# Side-chain replacements in a nanobody designed against PurS

The target was phosphoribosylformylglycinamidine synthase subunit PurS.

Target sequence: MEITVNIFFKEGVLDPQGKAIQKALHSLNFHKVSEVKIAKQIKIKLDEKDKEKAKKEVIQMCEELLVNSVIEDYELVL

Starting nanobody, numbered sequentially along the chain: DVQLVESGGGLVQPGGSLRLSCAASGFTSDINVMGWFRQAPGKEREFIGAINIILGPPYYAVSEKGRFTISRDNSKNTLYLQMNSLRPEDTAVYYCAATNIISSGAEDANYYNYWGQGTLVTVSS

A model of the two together, with the target as the first chain:
């Protein structure tokens, strides 16, 4: 099965790429833009048929490797 | 679709205890964190605590001093808030909330996608 992980910065954490894009958009006259945020999407194919077991395994991968829990949060899409 | 229904609110004297319940129904596989908020009249909504249903254990607002305990009953999809040593300052509408976001500290209300209607707790002599 495939599980998608969306990884994004926690509230209040600086997003340098988002800030750079926002500045560039303002210079192109998109002045109504108040915030730009960048996220990562990781798509994981794993050989597991049990949806709840697969969810738990991917959460473990996120906690051990894929997600920096100090500055990031995440959501799973099954 | 997820629905959250709080119960257990009411009038209690100072120093008393009260247990709130939040029953979750619908597509509960979308829920990864459940939590409690409260809002006193004229004040902003305040985070109390939450639990990640897979990672546990419960976590609480920094200001929380151990009078409140969060627990969950997996067999009933029910979140509890045990409130002890209640004070008049605890008078508020108490909200249950849930999100699909997985976080080590989802304290901001903006993290939460699903909200109950609230249950009123009044602490007065």

All structures and outcomes reported here were predicted by a structural model and, though plausible, have not been verified by experiment.

## 1. Ser29Asp

Ser29Asp, in CDR1, scored level with the starting design, which remained the reference. Both residues hydrogen-bonded to target Lys55 through the binder backbone, an interaction that needs no particular side chain. The new carboxylate lay near the like charge of target Glu52, at no evident net cost.

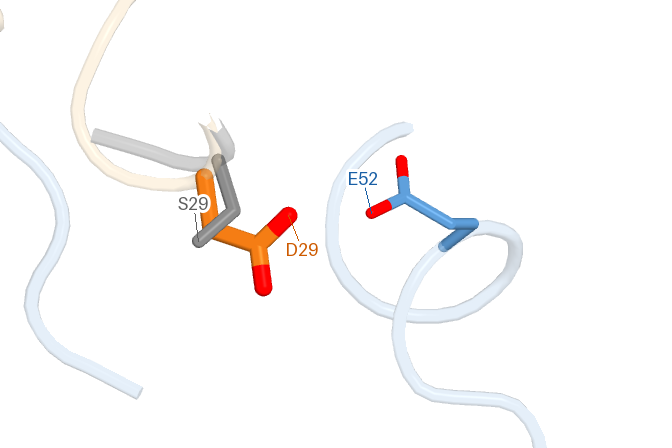
Ser29Asp beside target Glu52, with the old side chain in gray, the new one in orange and the target in blue. These views use one predicted model apiece and draw its polar contacts as dashes; the text goes by what most predictions agree on, which may be fewer bonds.

## 2. Ile101Phe + Ile102Met + Ser103Leu + Ser104Tyr

This CDR3 variant, Ile101Phe + Ile102Met + Ser103Leu + Ser104Tyr, scored far below the reference. Originally, Ile101 rested on target Phe8 and Ile102 on target Ile59 and Tyr74, while the serines supplied hydrogen bonds to target Lys10, Asp73 and the Ser69 backbone. The variant could not be placed reliably on PurS. Added bulk and the loss of small polar groups may have spoiled a close fit, but no single replacement could be blamed.

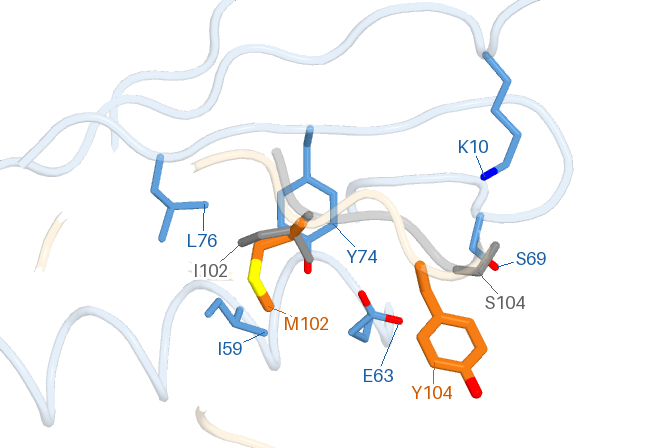
Ile102Met and Ser104Tyr laid onto the reference pose, with target Lys10, Ile59, Glu63, Ser69, Tyr74 and Leu76.

## 3. Ser104Thr

Ser104Thr was predicted to leave binding essentially unchanged and was not retained. In CDR3, Ser104 had hydrogen-bonded to target Lys10 and the Ser69 backbone, whereas threonine only grazed these residues and target Asp73. Those bonds therefore appeared dispensable in this setting.

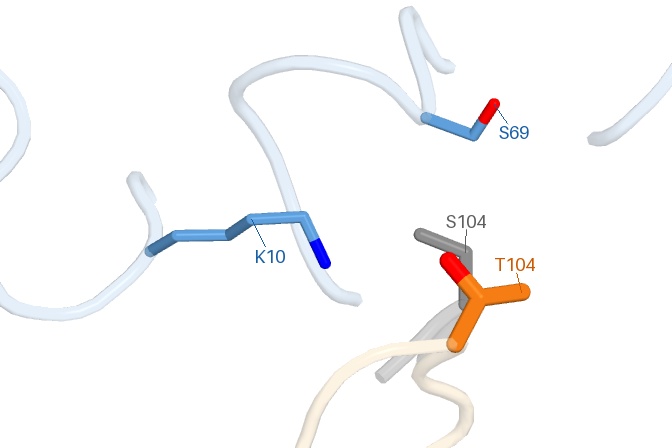
Ser104Thr with target Lys10 and Ser69.

## 4. Ile102Tyr

Ile102Tyr was predicted to impair binding severely. The CDR3 isoleucine had packed against target Ile59 and Tyr74 and formed a main-chain hydrogen bond with the Tyr74 backbone. With tyrosine, no dependable binding mode emerged. Because such backbone pairing holds the chains close together, the site probably lacked room for a long aromatic side chain with a polar tip.

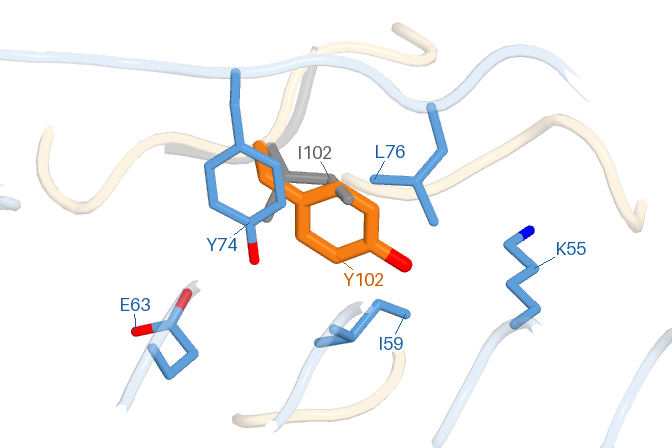
Ile102Tyr with target Lys55, Ile59, Glu63, Tyr74 and Leu76.

## 5. Ser103Asp

At the next CDR3 position, Ser103Asp greatly underperformed the reference in silico. Serine had lain against target Asp73 and hydrogen-bonded to both it and target Lys10. A hydroxyl can donate and accept hydrogen bonds, whereas a carboxylate only accepts and would repel Asp73. This explanation remained an inference, since the variant's position on the target was uncertain.

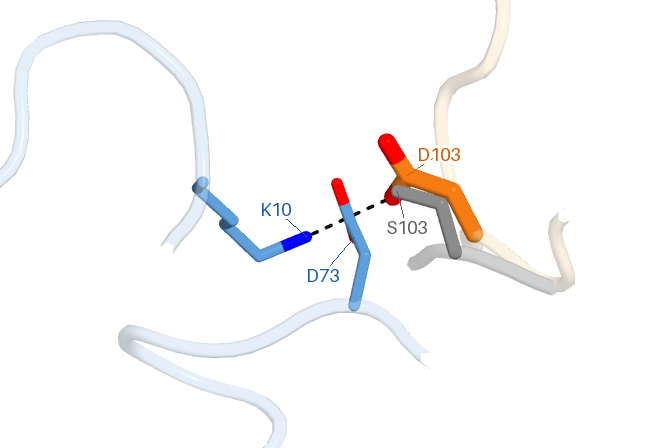
Ser103Asp with target Lys10 and Asp73.

## 6. Leu55Asn + Asn100Ser + Tyr111Asn

The combination Leu55Asn + Asn100Ser + Tyr111Asn scored far below the reference. Before replacement, CDR2 Leu55 covered target Ile59 and Glu63. In CDR3, Asn100 hydrogen-bonded to target Glu75, and Tyr111 to target Asp73 and the Glu11 backbone. The variant yielded no trustworthy complex. A polar amide may have suited the hydrophobic Ile59 poorly, although its effect could not be separated from the others.

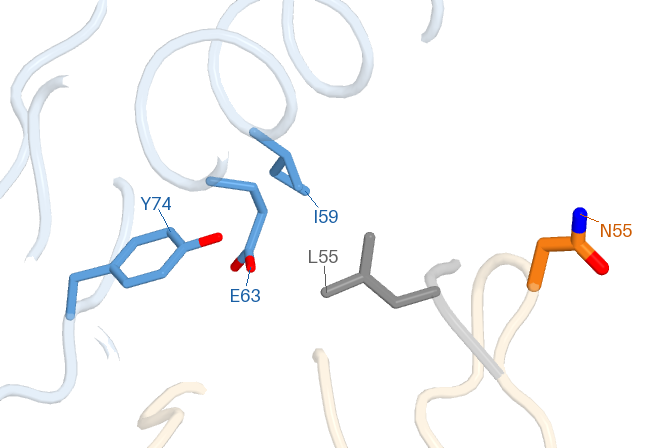
Leu55Asn superimposed on the reference pose, with target Ile59, Glu63 and Tyr74.

## 7. Tyr111Trp

Tyr111Trp underperformed in silico, leaving the starting design as the reference. Tyrosine had leaned on target Asp73 and hydrogen-bonded to it and to the target Glu11 backbone; the tryptophan variant had no well-defined pose. The indole is larger and places its hydrogen-bond donor differently, so it may have fitted this polar surface badly.

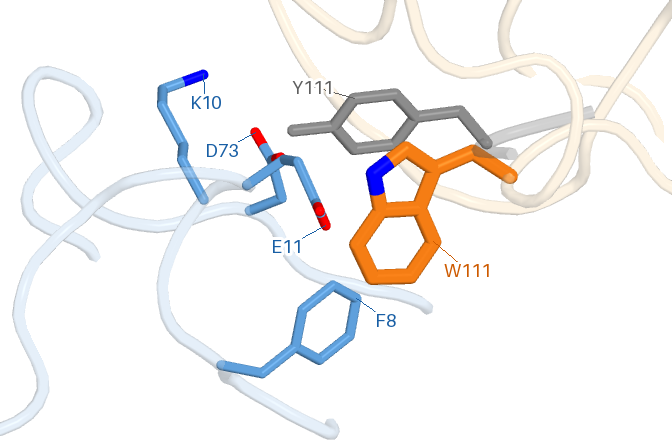
Tyr111Trp with target Phe8, Lys10, Glu11 and Asp73.

## 8. Ile54Tyr

Ile54Tyr, in CDR2, was predicted to improve binding and became the reference. Isoleucine had reached only target Ile59. Tyrosine kept that contact, extended along the target helix over Glu52, Lys55 and Lys56, and hydrogen-bonded to Glu52 and Lys55. The gain plausibly arose because a ring can lie on the aliphatic stems of charged residues while its hydroxyl engages their polar groups.

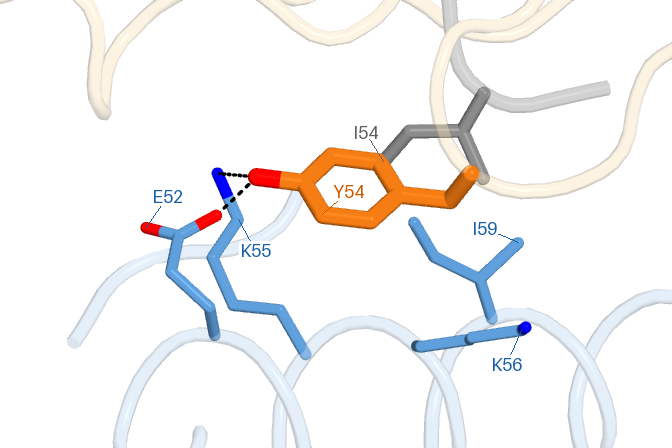
Ile54Tyr with target Glu52, Lys55, Lys56 and Ile59.

## 9. Ser29Asp + Asn52His + Tyr54Val + Tyr111Ala

With Ser29Asp + Asn52His + Tyr54Val + Tyr111Ala, the nanobody scored below the new reference. Asp29 gained a salt bridge to target Lys51, though it remained near target Glu52. Val54 touched only target Lys56 and Ile59 and lacked the tyrosine's hydrogen bonds. Binder His52 and Ala111 made no persistent contact, where their predecessors had brushed target Ile59 and Asp73, respectively. Reduced coverage of the helix may have contributed, but was not tested alone.

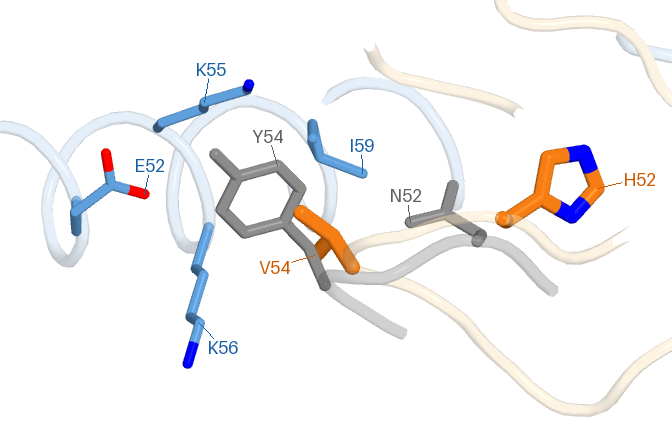
Tyr54Val and Asn52His with target Glu52, Lys55, Lys56 and Ile59.

## 10. Leu55Ala + Asn100Tyr + Ile102Phe

Leu55Ala + Asn100Tyr + Ile102Phe was predicted to impair binding greatly. In the reference, Leu55 and Ile102 both packed against target Ile59, and Asn100 bonded to target Glu75. The variant's contacts could not be assigned with confidence. The result resembled that of Ile102Tyr and was consistent with poor tolerance of a ring at 102, although shortening residue 55 or enlarging residue 100 of the binder could also have mattered.

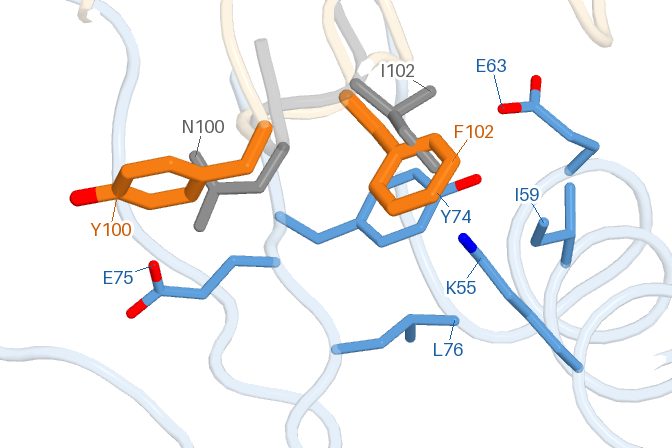
Ile102Phe and Asn100Tyr with target Lys55, Ile59, Glu63, Tyr74, Glu75 and Leu76.

## 11. Asp30Asn + Leu55Val + Ser104Thr + Gly105Asp

Asp30Asn + Leu55Val + Ser104Thr + Gly105Asp outperformed the reference in silico, and all four replacements were carried forward. Where CDR3 Gly105 had scarcely reached target Lys10, aspartate packed against it and formed a salt bridge. Thr104 here preserved the serine's hydrogen bonds. Val55 stayed on target Ile59 and exchanged target Glu63 for Lys56, while CDR1 residue 30 had no stable contact in either form.

Elsewhere, binder Asn32 lost its hydrogen bond to target Lys55, and Tyr54 lost its bond to target Glu52 and its packing against target Lys56. The new charge pair may have helped offset these losses, but its contribution was not isolated.

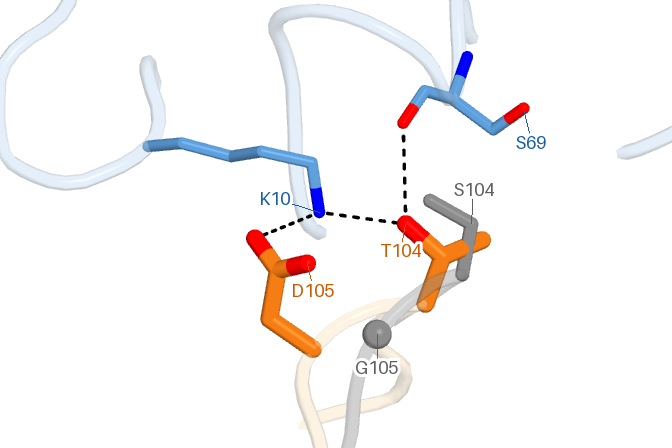
Ser104Thr and Gly105Asp with target Lys10 and Ser69.

## 12. Asn100Thr

The single replacement Asn100Thr scored above the reference and was adopted. Threonine maintained the hydrogen bond to Glu75 on the target strand, and neighbouring binder Ile101 gained packing against target Asp73. Since β-branched residues favor extended backbones, threonine may have settled this part of CDR3 against the strand.

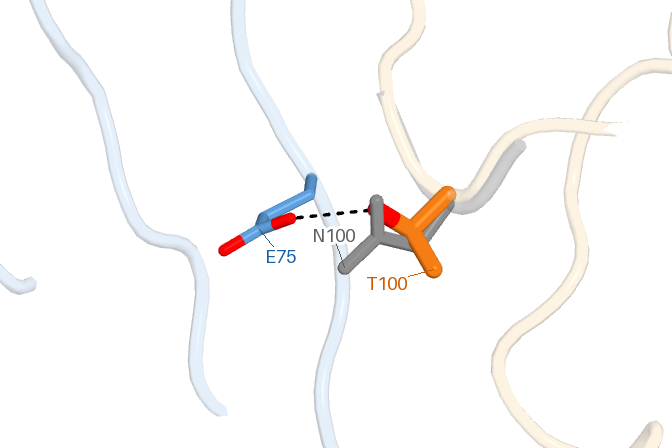
Asn100Thr with target Glu75.

## 13. Ser29Asp + Asn32Gly + Ile53Val + Tyr54Thr

Together, Ser29Asp + Asn32Gly + Ile53Val + Tyr54Thr were predicted to improve binding, giving a new reference. Asp29 formed a salt bridge with target Lys51 and kept its backbone bond to target Lys55. Thr54 gave up the tyrosine's hydrogen bond to Lys55 and its contact with target Glu52, resting instead on target Lys55, Lys56 and Ile59. Gly32 lost a marginal contact with target Leu76, and binder residue 53 had no lasting contact before or after.

Ser29Asp had been neutral alone, and the same salt bridge had appeared in the lower-scoring variant 9, so the gain could be assigned only to the combination.

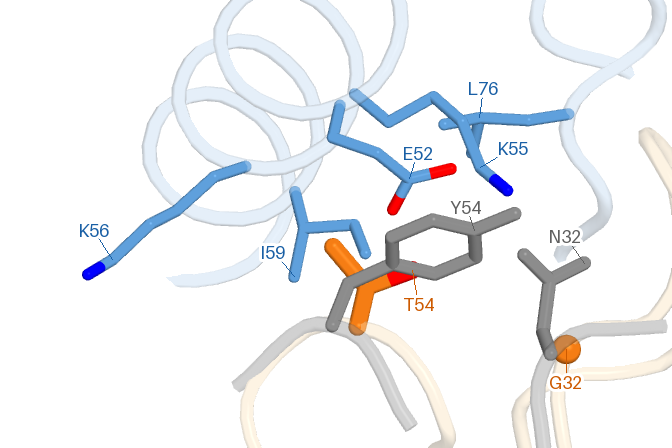
Tyr54Thr and Asn32Gly with target Glu52, Lys55, Lys56, Ile59 and Leu76.

## 14. Asp29Ser + Thr54Ile + Thr104Arg + Asp105Gly

Asp29Ser + Thr54Ile + Thr104Arg + Asp105Gly underperformed in silico and was discarded. Removing the aspartates abolished the salt bridges to target Lys51 and Lys10. Arg104 lost the threonine's hydrogen bond to Lys10 and instead packed against and bonded to target Ser69. Ile54 contacted the same helix residues as threonine had. Poorer charge complementarity with the target lysines was a reasonable, though unproven, explanation.

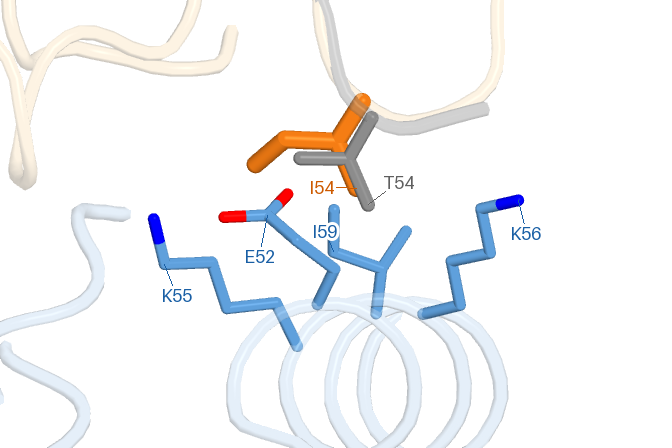
Thr54Ile with target Glu52, Lys55, Lys56 and Ile59.

## 15. Asn113Ser

Asn113Ser performed on a par with the reference in silico and was not kept. Neither side chain at this CDR3 position engaged the target consistently, in keeping with the neutral result.

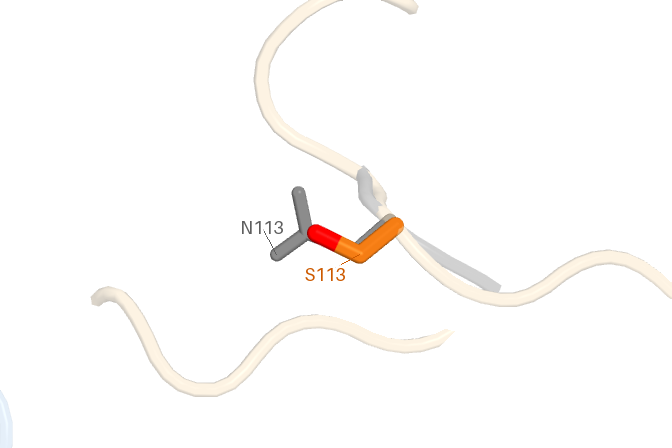
Asn113Ser, with no target residue near enough to be drawn.

## 16. Ile31Leu + Glu107Gln + Tyr111Leu

The variant carrying Ile31Leu + Glu107Gln + Tyr111Leu scored above the reference and replaced it. None of the new residues contacted the target steadily. CDR1 Ile31 had only skimmed target Lys55, CDR3 Glu107 had made no stable contact, and the hydrogen bond from Tyr111 to target Asp73 was lost. Binder Asp105 also came near the like charge of Asp73. The contacts did not explain the improvement.

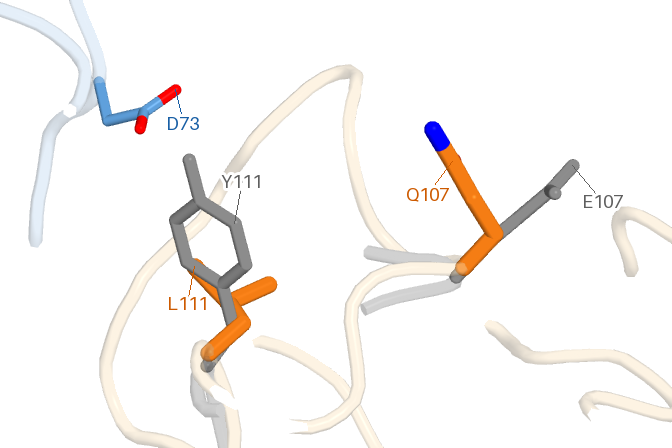
Tyr111Leu and Glu107Gln with target Asp73.

## Final design and predicted preferences of PurS

Variant 16 was the best design overall, scoring far above the starting nanobody with a confidently modelled interface.

Final sequence: DVQLVESGGGLVQPGGSLRLSCAASGFTDNLGVMGWFRQAPGKEREFIGAINVTVGPPYYAVSEKGRFTISRDNSKNTLYLQMNSLRPEDTAVYYCAATTIISTDAQDANLYNYWGQGTLVTVSS

It carried Ser29Asp + Asp30Asn + Ile31Leu + Asn32Gly + Ile53Val + Ile54Thr + Leu55Val + Asn100Thr + Ser104Thr + Gly105Asp + Glu107Gln + Tyr111Leu. In this complex, binder Asn30 lay against target Val77 and hydrogen-bonded to the target Leu78 backbone. Framework Lys76 formed a salt bridge with target Glu52 while sitting near the like charge of target Lys56.

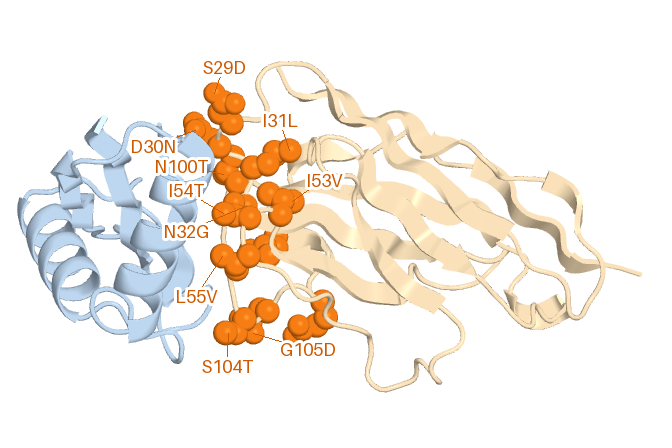
The final complex, with the target in pale blue, the binder in pale orange and side chains that differ from the start as orange spheres.

The predictions favored a closely fitted CDR3 segment at the center of the interface. This comprised threonine at 100 for target Glu75, isoleucine at 101 for target Phe8 and Asp73, isoleucine at 102 for target Ile59 and Tyr74, and a small hydroxyl at 103 between target Lys10 and Asp73. Serine and threonine both served at 104. The better designs also placed aspartates at 29 and 105 opposite target Lys51 and Lys10, although these gains came only in combinations. In CDR2, the predictions favored covering the target helix around Ile59, with tyrosine or, alongside other changes, threonine at binder position 54, and leucine or valine at 55.

The clearest features for a binder to avoid were tyrosine at 102, and probably other rings there, aspartate at 103 and tryptophan at 111, although tyrosine at 111 was itself dispensable. Bulky replacements across 101–104, and asparagine or alanine at 55, appeared only in combined variants, all of which were predicted to impair binding severely.